# Mutations in an antibody Fv designed against GroES

The target was the co-chaperone GroES from Acidaminococcus intestini.

Target sequence (residues cited without a prefix): MMKIKAPVNTVIVEPITETERGGIFLPGMSEDHQRARVVAVGDRVTRTGAHVPSELREDDIVVHTTFVGQPFTMDGRELLSLPYHYILGVEDA

Starting Fv (heavy chain H: and light chain L:, each numbered sequentially): VH: QITLKESGPTLVKPTQTLTLTCTVSGFSLTQWNVHWIRQPPGKALEWLGVIAYDDNKKYNAAFMSRLTITKDNSKNQVVLTMNNMDPVDTATYYCARDGGDRLRLAYWGQGTLVTVSS VL: DIQMTQSPSSLSASVGDRVTITCKASQDIEDFLAWYQQKPGKAPKLLIYDADTRHTGVPDRFSGSGYGTDFTFTISSLQPEDIATYFCQQTSDPSLTFGQGTKLEIK

Predicted starting complex, target first:
Amino acid sequence: MMKIKAPVNTVIVEPITETERGGIFLPGMSEDHQRARVVAVGDRVTRTGAHVPSELREDDIVVHTTFVGQPFTMDGRELLSLPYHYILGVEDA
Amino acid sequence: QITLKESGPTLVKPTQTLTLTCTVSGFSLTQWNVHWIRQPPGKALEWLGVIAYDDNKKYNAAFMSRLTITKDNSKNQVVLTMNNMDPVDTATYYCARDGGDRLRLAYWGQGTLVTVSS
Amino acid sequence: DIQMTQSPSSLSASVGDRVTITCKASQDIEDFLAWYQQKPGKAPKLLIYDADTRHTGVPDRFSGSGYGTDFTFTISSLQPEDIATYFCQQTSDPSLTFGQGTKLEIK
């Protein structure tokens, strides 16, 4: 069981394409926004260089800007590495 | 070696549709975003749009009514289609690849000048 | 869209001079800022990204600084081959926007 660590000011997420595996993209996936599950959270670095813990937690559902992020595959999972800058919000369960 | 190259007609008449192809090499269109940018002679760069690694698209609002970007991942091609060309659309057209996590444009095609005139 | 305001629009300087060009974003873009050099008839060439990081192969005389909305590009000692137009670009929002450019000429 490997854990992945995110660099500072970075969030690693797993894109959410629909409620389940099987299918059709839901209307909630827009051209400008994408839902994803947080897999790893890096420390935030302030403007003065201080490291602080992120407010995000593993398994949070976030909404982020589309068209950004570096995709990669790890252990058969398709993941996305994003700067914090692109996180727009966290969905309440 | 990462390369991008624009190809297509260099002369288009007003009202016609422009189709340009960006052929890429050295990277996968399933992993990287490609942008179209133009530059009228002697003027600033204008961003036209992007097609992302996951096929999502975004267009400059000023052009979105007449602009379409598509791609074929297996052919390494990104295609720009721009309807209803006008002499003010005369420009050098570039395709470029961004950096993914930050949208710097380190790789540009050489550009192709498209002239719109009767 | 994020507007990028660049100044001056043109600049004339002597070889060996220190040259400074500024760029202002209409909103906070952190360090998501790049600088480009473009020579006539050529595609832009990336010089600086993340506000202050030189791209591979870029000479040390080129540097950048800034955070938030105000950014500066500097050539520490102008060389004859630096004749070009220079632009900033915000790299924060996928709807890319560029400064209007600064045409640099050598006396």

All structures and binding outcomes came from computational predictions rather than measurements.

## H:Y53M and H:D101L

With H:Y53M and H:D101L, the binder was predicted to hold the target less firmly than the starting design, which remained the incumbent. In CDR-H2, methionine kept the tyrosine's contact with target P71 but not L80. In CDR-H3, leucine lay against G69, Q70 and S81, whereas aspartate had met P83. The backbone hydrogen bond from L:S92 to Y86 also disappeared. Neither mutation could be blamed individually.

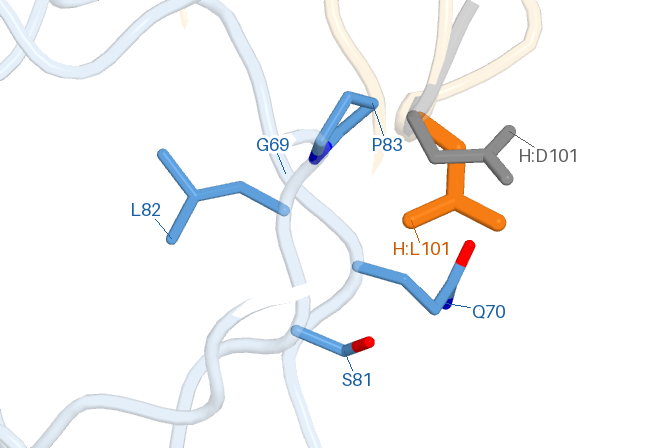
H:D101L beside target G69, Q70, S81 and P83, with the old side chain gray, the new one orange and target residues blue. Only one of the repeated predictions is pictured each time, with dashes for its possible hydrogen bonds; only those that persist from model to model count as bonds in the text.

## H:Y53L

For H:Y53L, the prediction was a binder likely on par with the incumbent. Leucine preserved the nonpolar contact with P71 but missed L80, while H:W32 left Q70 and the L:S92 backbone bond to Y86 was lost. These interactions therefore seemed dispensable, although the mutation was not kept.

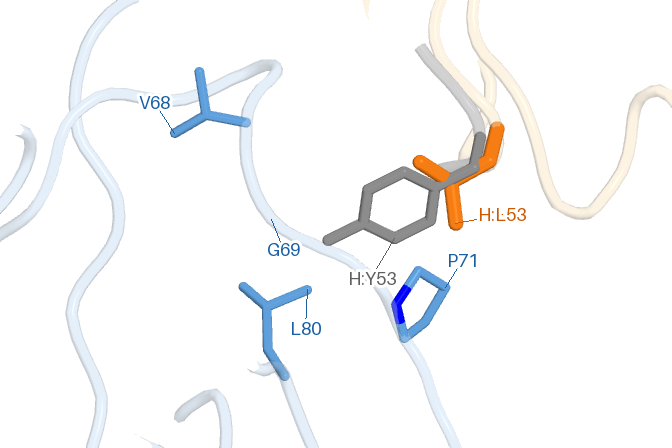
H:Y53L with target V68, G69, P71 and L80.

## H:Q31K

The H:Q31K variant was essentially no different from the incumbent in predicted binding. Both glutamine and lysine only grazed Q70 and P71, suggesting that an added charge at this edge of CDR-H1 had little to engage.

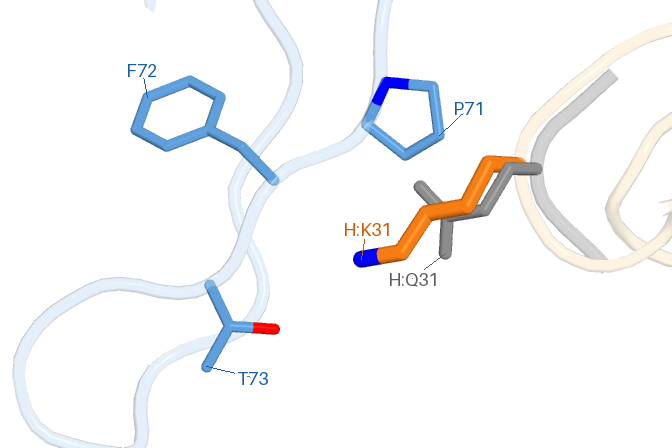
H:Q31K with target P71, F72 and T73.

## H:L103I

With H:L103I, the modelled binder held the target less firmly. Both isomers rested against V68, and the L:S92 backbone bond to Y86, lost here, had also been lost without penalty in H:Y53L. The contacts thus left the result unexplained. Isoleucine branches closer to the backbone and may have suited the CDR-H3 conformation less well.

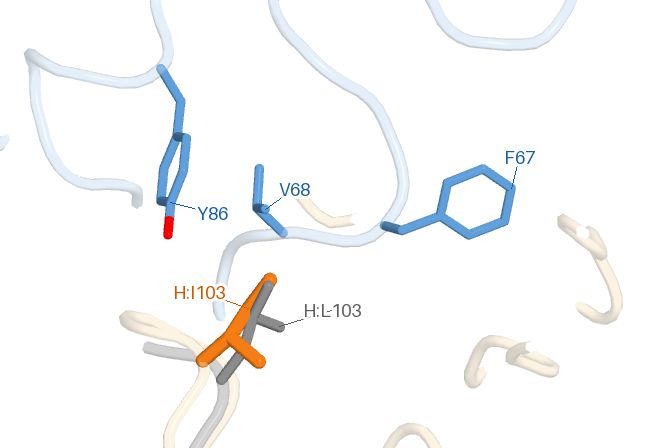
H:L103I with target F67, V68 and Y86.

## L:S92H

For L:S92H, the computed outcome was a binder likely looser than the incumbent. This CDR-L3 serine had hydrogen-bonded to target H85 and, through its backbone, to Y86. Histidine still touched H85 but formed neither bond, and L:F32 lost contact with P83. The ring was probably too bulky to replace a small hydroxyl group.

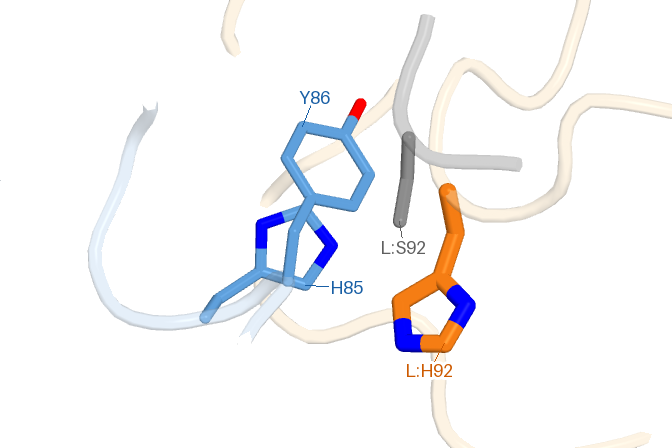
L:S92H with target H85 and Y86.

## H:L103P and L:I29L

The variant carrying H:L103P and L:I29L was a stronger predicted binder and became the incumbent. Proline only brushed V68 and Y86, giving up leucine's closer contact with V68, and the L:S92 backbone bond to Y86 was lost. However, H:D101 gained a main-chain hydrogen bond with the G69 backbone, and H:R102 settled against Y86. L:L29 skimmed target H85, where isoleucine had made no consistent contact. Proline may have positioned its neighbours by restricting the loop, but this mutant did not separate the two mutations.

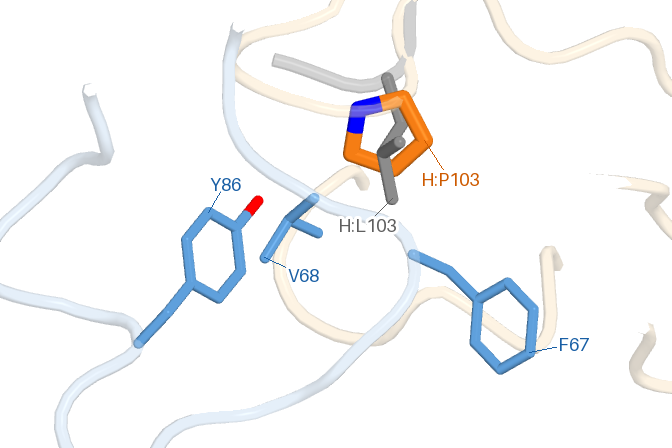
H:L103P with target F67, V68 and Y86.

## L:P94R

With L:P94R, the binder was expected to hold the target far less firmly. Arginine retained proline's contacts with T65 and F67, reached T66 and formed a salt bridge with D32, while H:R102 left Y86. The added contacts gave little hint of so large a decline. Proline's compact ring may have been needed to shape CDR-L3.

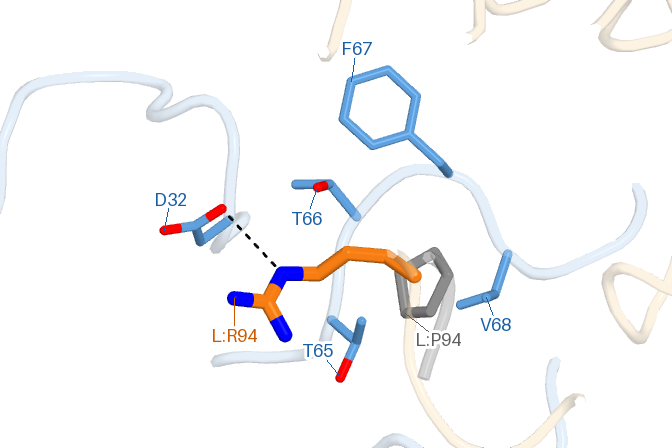
L:P94R with target D32, T65, T66 and F67.

## H:G100L and L:P94L

For H:G100L with L:P94L, the prediction was a binder likely much looser than the incumbent. H:L100 kept glycine's backbone bond with G69, and L:L94 still met T65 and F67. Elsewhere, H:D101 lost its bond with G69 and H:R102 its contact with Y86. Replacing either glycine or proline could have altered loop geometry.

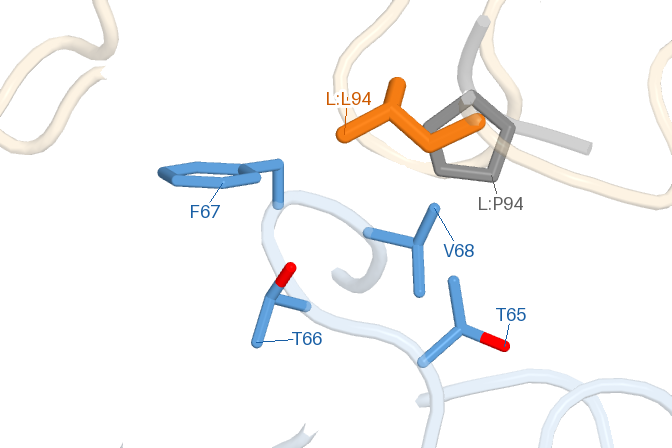
L:P94L with target T65, T66, F67 and V68.

## H:P103V

The H:P103V variant was a weaker computed binder than the incumbent. Valine lacked even proline's light contacts, and the binder shifted on the target. H:R102 moved from Y86 to H85, and the hydrogen bonds from H:D101 to G69 and L:E30 to H85 broke. L:D52 gained a salt bridge with R47, but L:D93 approached the similarly charged D32. This single mutation supported a structural role for the proline.

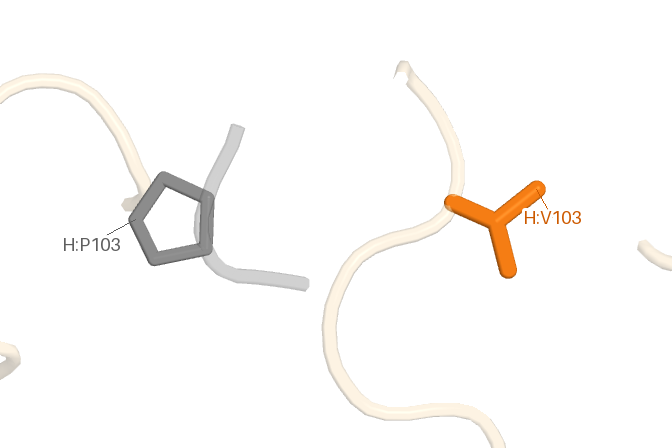
H:P103V with the old binder superimposed on the new pose and no target residue near enough to be drawn.

## H:R102I and L:E30Y

With H:R102I and L:E30Y, the binder was predicted to grip the target less firmly. Isoleucine lay against Y86 as arginine had. Tyrosine stayed against target H85 but lacked glutamate's hydrogen bond, and L:S92 lost both its bond and its close contact with that histidine. Disrupted polar contacts around H85 were a plausible cause, although H:R102I may also have contributed.

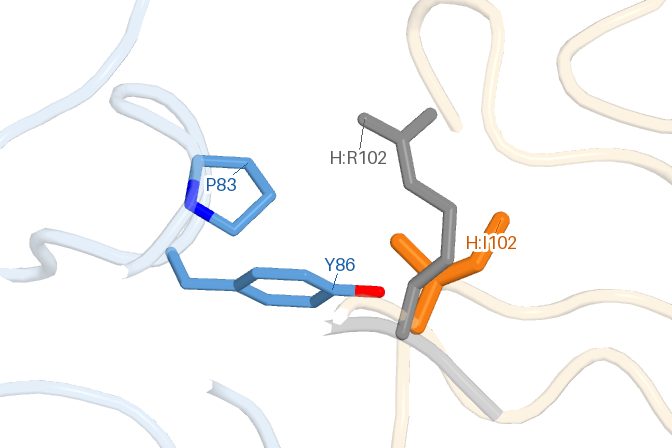
H:R102I with target P83 and Y86.

## H:N56K

For H:N56K, the modelled outcome was a binder likely tighter than the incumbent, and the mutation was carried forward. Asparagine had contacted F67 alone. Lysine kept that contact, extended to E31 and T66, and hydrogen-bonded to Q34. Its long aliphatic stem and charged tip apparently suited a site where an aromatic ring bordered polar residues.

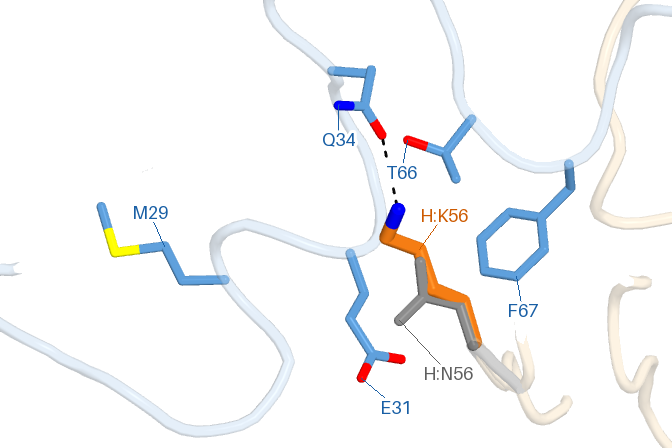
H:N56K with target E31, Q34, T66 and F67.

## H:P103G

The H:P103G variant was a weaker predicted binder than the incumbent. Glycine kept a marginal contact with Y86 but none with V68, and H:R102 again came away from Y86. As both flexible glycine and branched valine fell short, proline's backbone constraint seemed more important than its direct contacts.

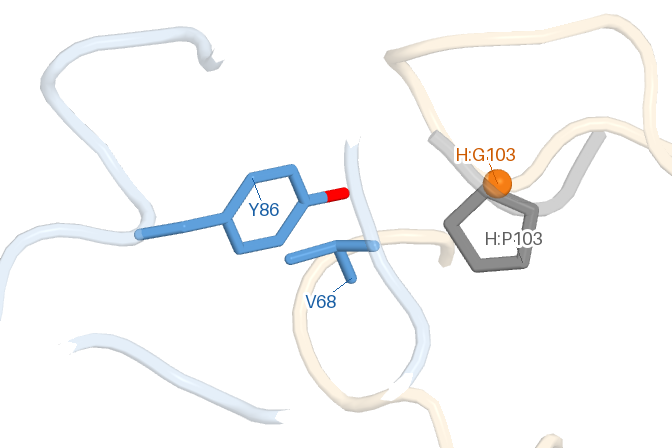
H:P103G with target V68 and Y86.

## H:G100L and L:F32V

With H:G100L and L:F32V, the modelled binder held the target much less firmly. The CDR-L1 phenylalanine had spanned target P83, H85 and Y86, whereas valine reached only H85. H:L100 lost the backbone bond with G69 and merely skirted G69 and Q70. New contact between H:P103 and V68 and a salt bridge from L:D52 to R47 did not compensate. Either the missing aromatic surface or the bulkier loop residue could have been responsible.

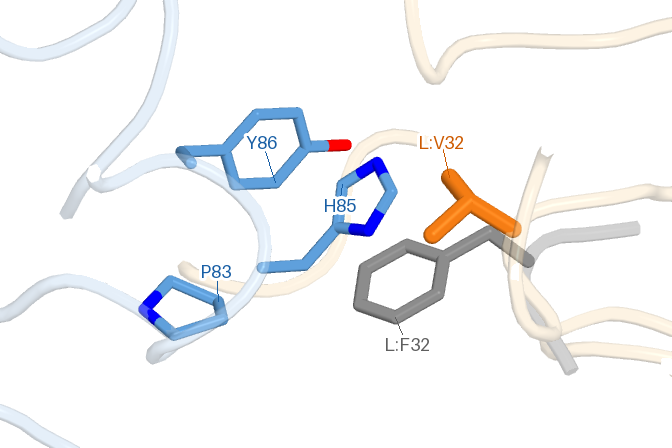
L:F32V with target P83, H85 and Y86.

## L:F32G and L:P94Y

For L:F32G with L:P94Y, the prediction was a binder likely far looser than the incumbent. Glycine gave up all of phenylalanine's contacts. Tyrosine stayed against F67 and hydrogen-bonded to its backbone, but lost T65. Although H:Q31 gained contact with P71, H:K56 left F67, H:R102 left Y86 and L:E30 lost its bond to H85. The disturbance extended to both chains and could not be assigned to one mutation.

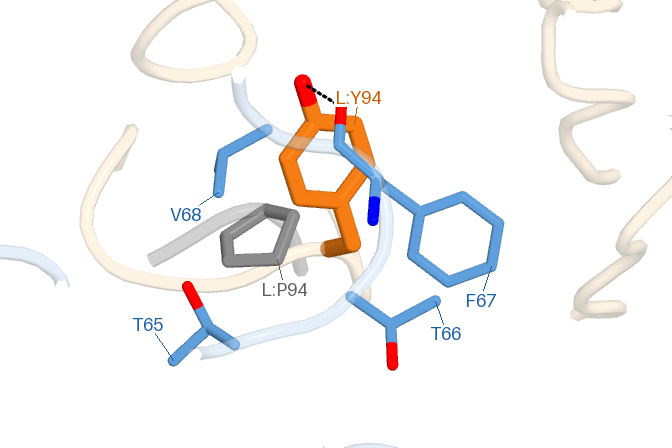
L:P94Y with target T65, T66, F67 and V68.

## L:L29S

The L:L29S variant was about equal to the incumbent in computed binding and was not retained. Serine, like leucine, made only glancing contact with target H85. H:R102 left Y86 without evident cost, so that loss alone was unlikely to explain the earlier declines. The tolerance here also pointed to H:L103P as the more important partner of L:I29L.

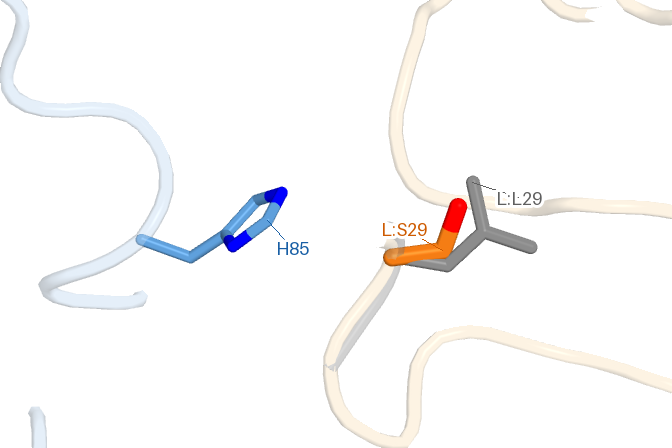
L:L29S with target H85.

## H:D98E

With H:D98E, the binder was predicted to hold the target more firmly, and this mutant became the incumbent. Both acids only grazed F67. Elsewhere, H:D101 closed against G69 and L:P94 against V68, while H:G100 lost its backbone bond with G69. The benefit was presumably indirect, perhaps a small adjustment of CDR-H3 around a larger side chain.

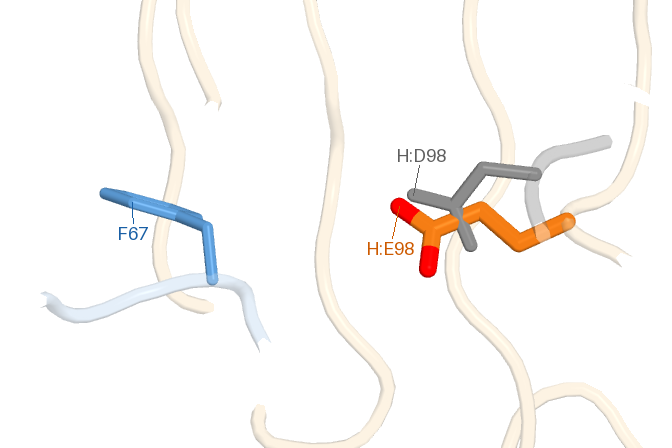
H:D98E with target F67.

## L:P94T

For L:P94T, the computed outcome was a binder likely looser than the incumbent. Proline had covered T65, F67 and V68, but threonine met only F67, and the salt bridge from H:K58 to D32 was lost. As with arginine, the result suggested that the rigid, nonpolar ring fitted this surface better.

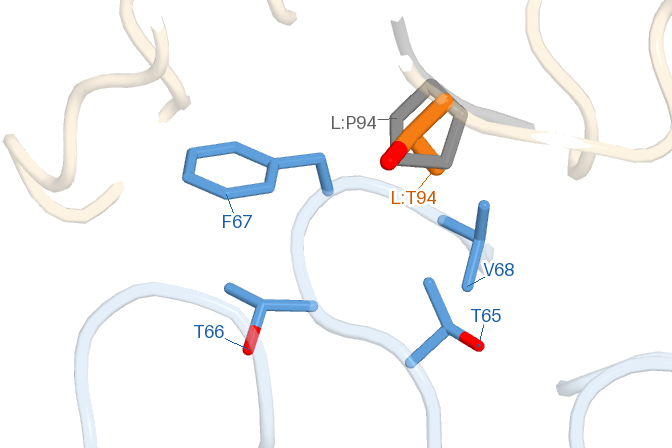
L:P94T with target T65, F67 and V68.

## H:E98I and L:E30D

The variant carrying H:E98I and L:E30D was comparable to the incumbent in predicted binding and did not replace it. Isoleucine lost the faint contact with F67, while aspartate preserved both glutamate's hydrogen bond and its close contact with target H85. Unless the mutations offset each other, H:98 did not require a charge and L:30 accepted a shorter acid.

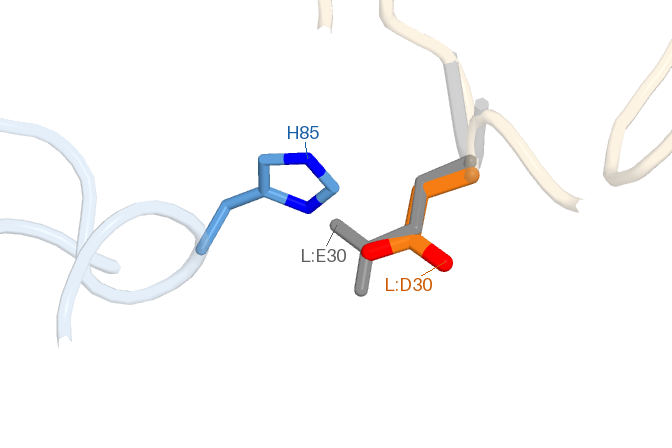
L:E30D with target H85.

## The design combining H:N56K, H:D98E, H:L103P and L:I29L

The last incumbent was the best design overall. Its predicted binding was far better than that of the start, and its interface was modelled with confidence.

Final Fv: VH: QITLKESGPTLVKPTQTLTLTCTVSGFSLTQWNVHWIRQPPGKALEWLGVIAYDDKKKYNAAFMSRLTITKDNSKNQVVLTMNNMDPVDTATYYCAREGGDRPRLAYWGQGTLVTVSS VL: DIQMTQSPSSLSASVGDRVTITCKASQDLEDFLAWYQQKPGKAPKLLIYDADTRHTGVPDRFSGSGYGTDFTFTISSLQPEDIATYFCQQTSDPSLTFGQGTKLEIK

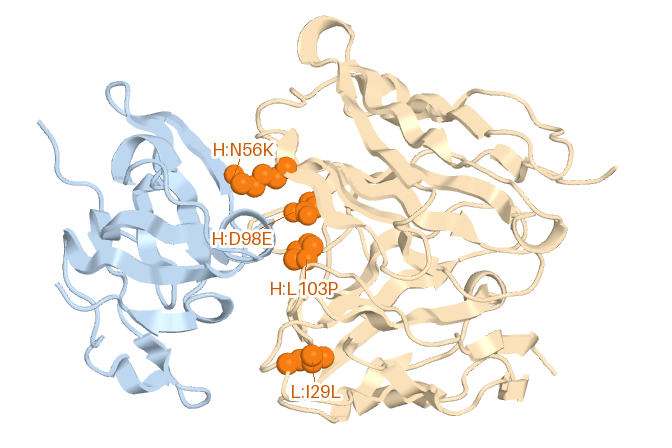
The whole final complex, with the target pale blue, the binder pale orange and side chains that differ from the start as orange spheres.

The predictions favored a binder that enclosed target F67 with H:V50, H:A52, L:P94 and the long side chains of H:K56 and H:K58. H:N33 hydrogen-bonded to the F67 backbone, and H:K58 paired with D32. At the patch formed by target P83, H85 and Y86, they favored an aromatic ring at L:32, an acid at L:30 and a small hydrogen-bonding serine at L:92, with the L:T91 backbone bonded to Y86. The evidence for L:30 and L:32 came only from double mutants.

In CDR-H3, the predictions favored proline at H:103, with H:D101 bonded to the G69 backbone, and glutamate over aspartate at H:98. H:31 and L:29 tolerated the substitutions tried, and leucine sufficed at H:53. The changes to avoid were replacing H:P103 or L:P94, even when new contacts resulted, and disrupting the hydrogen bonds to target H85. Shrinking L:F32 and enlarging H:G100 also appeared unfavorable, although neither was tested alone.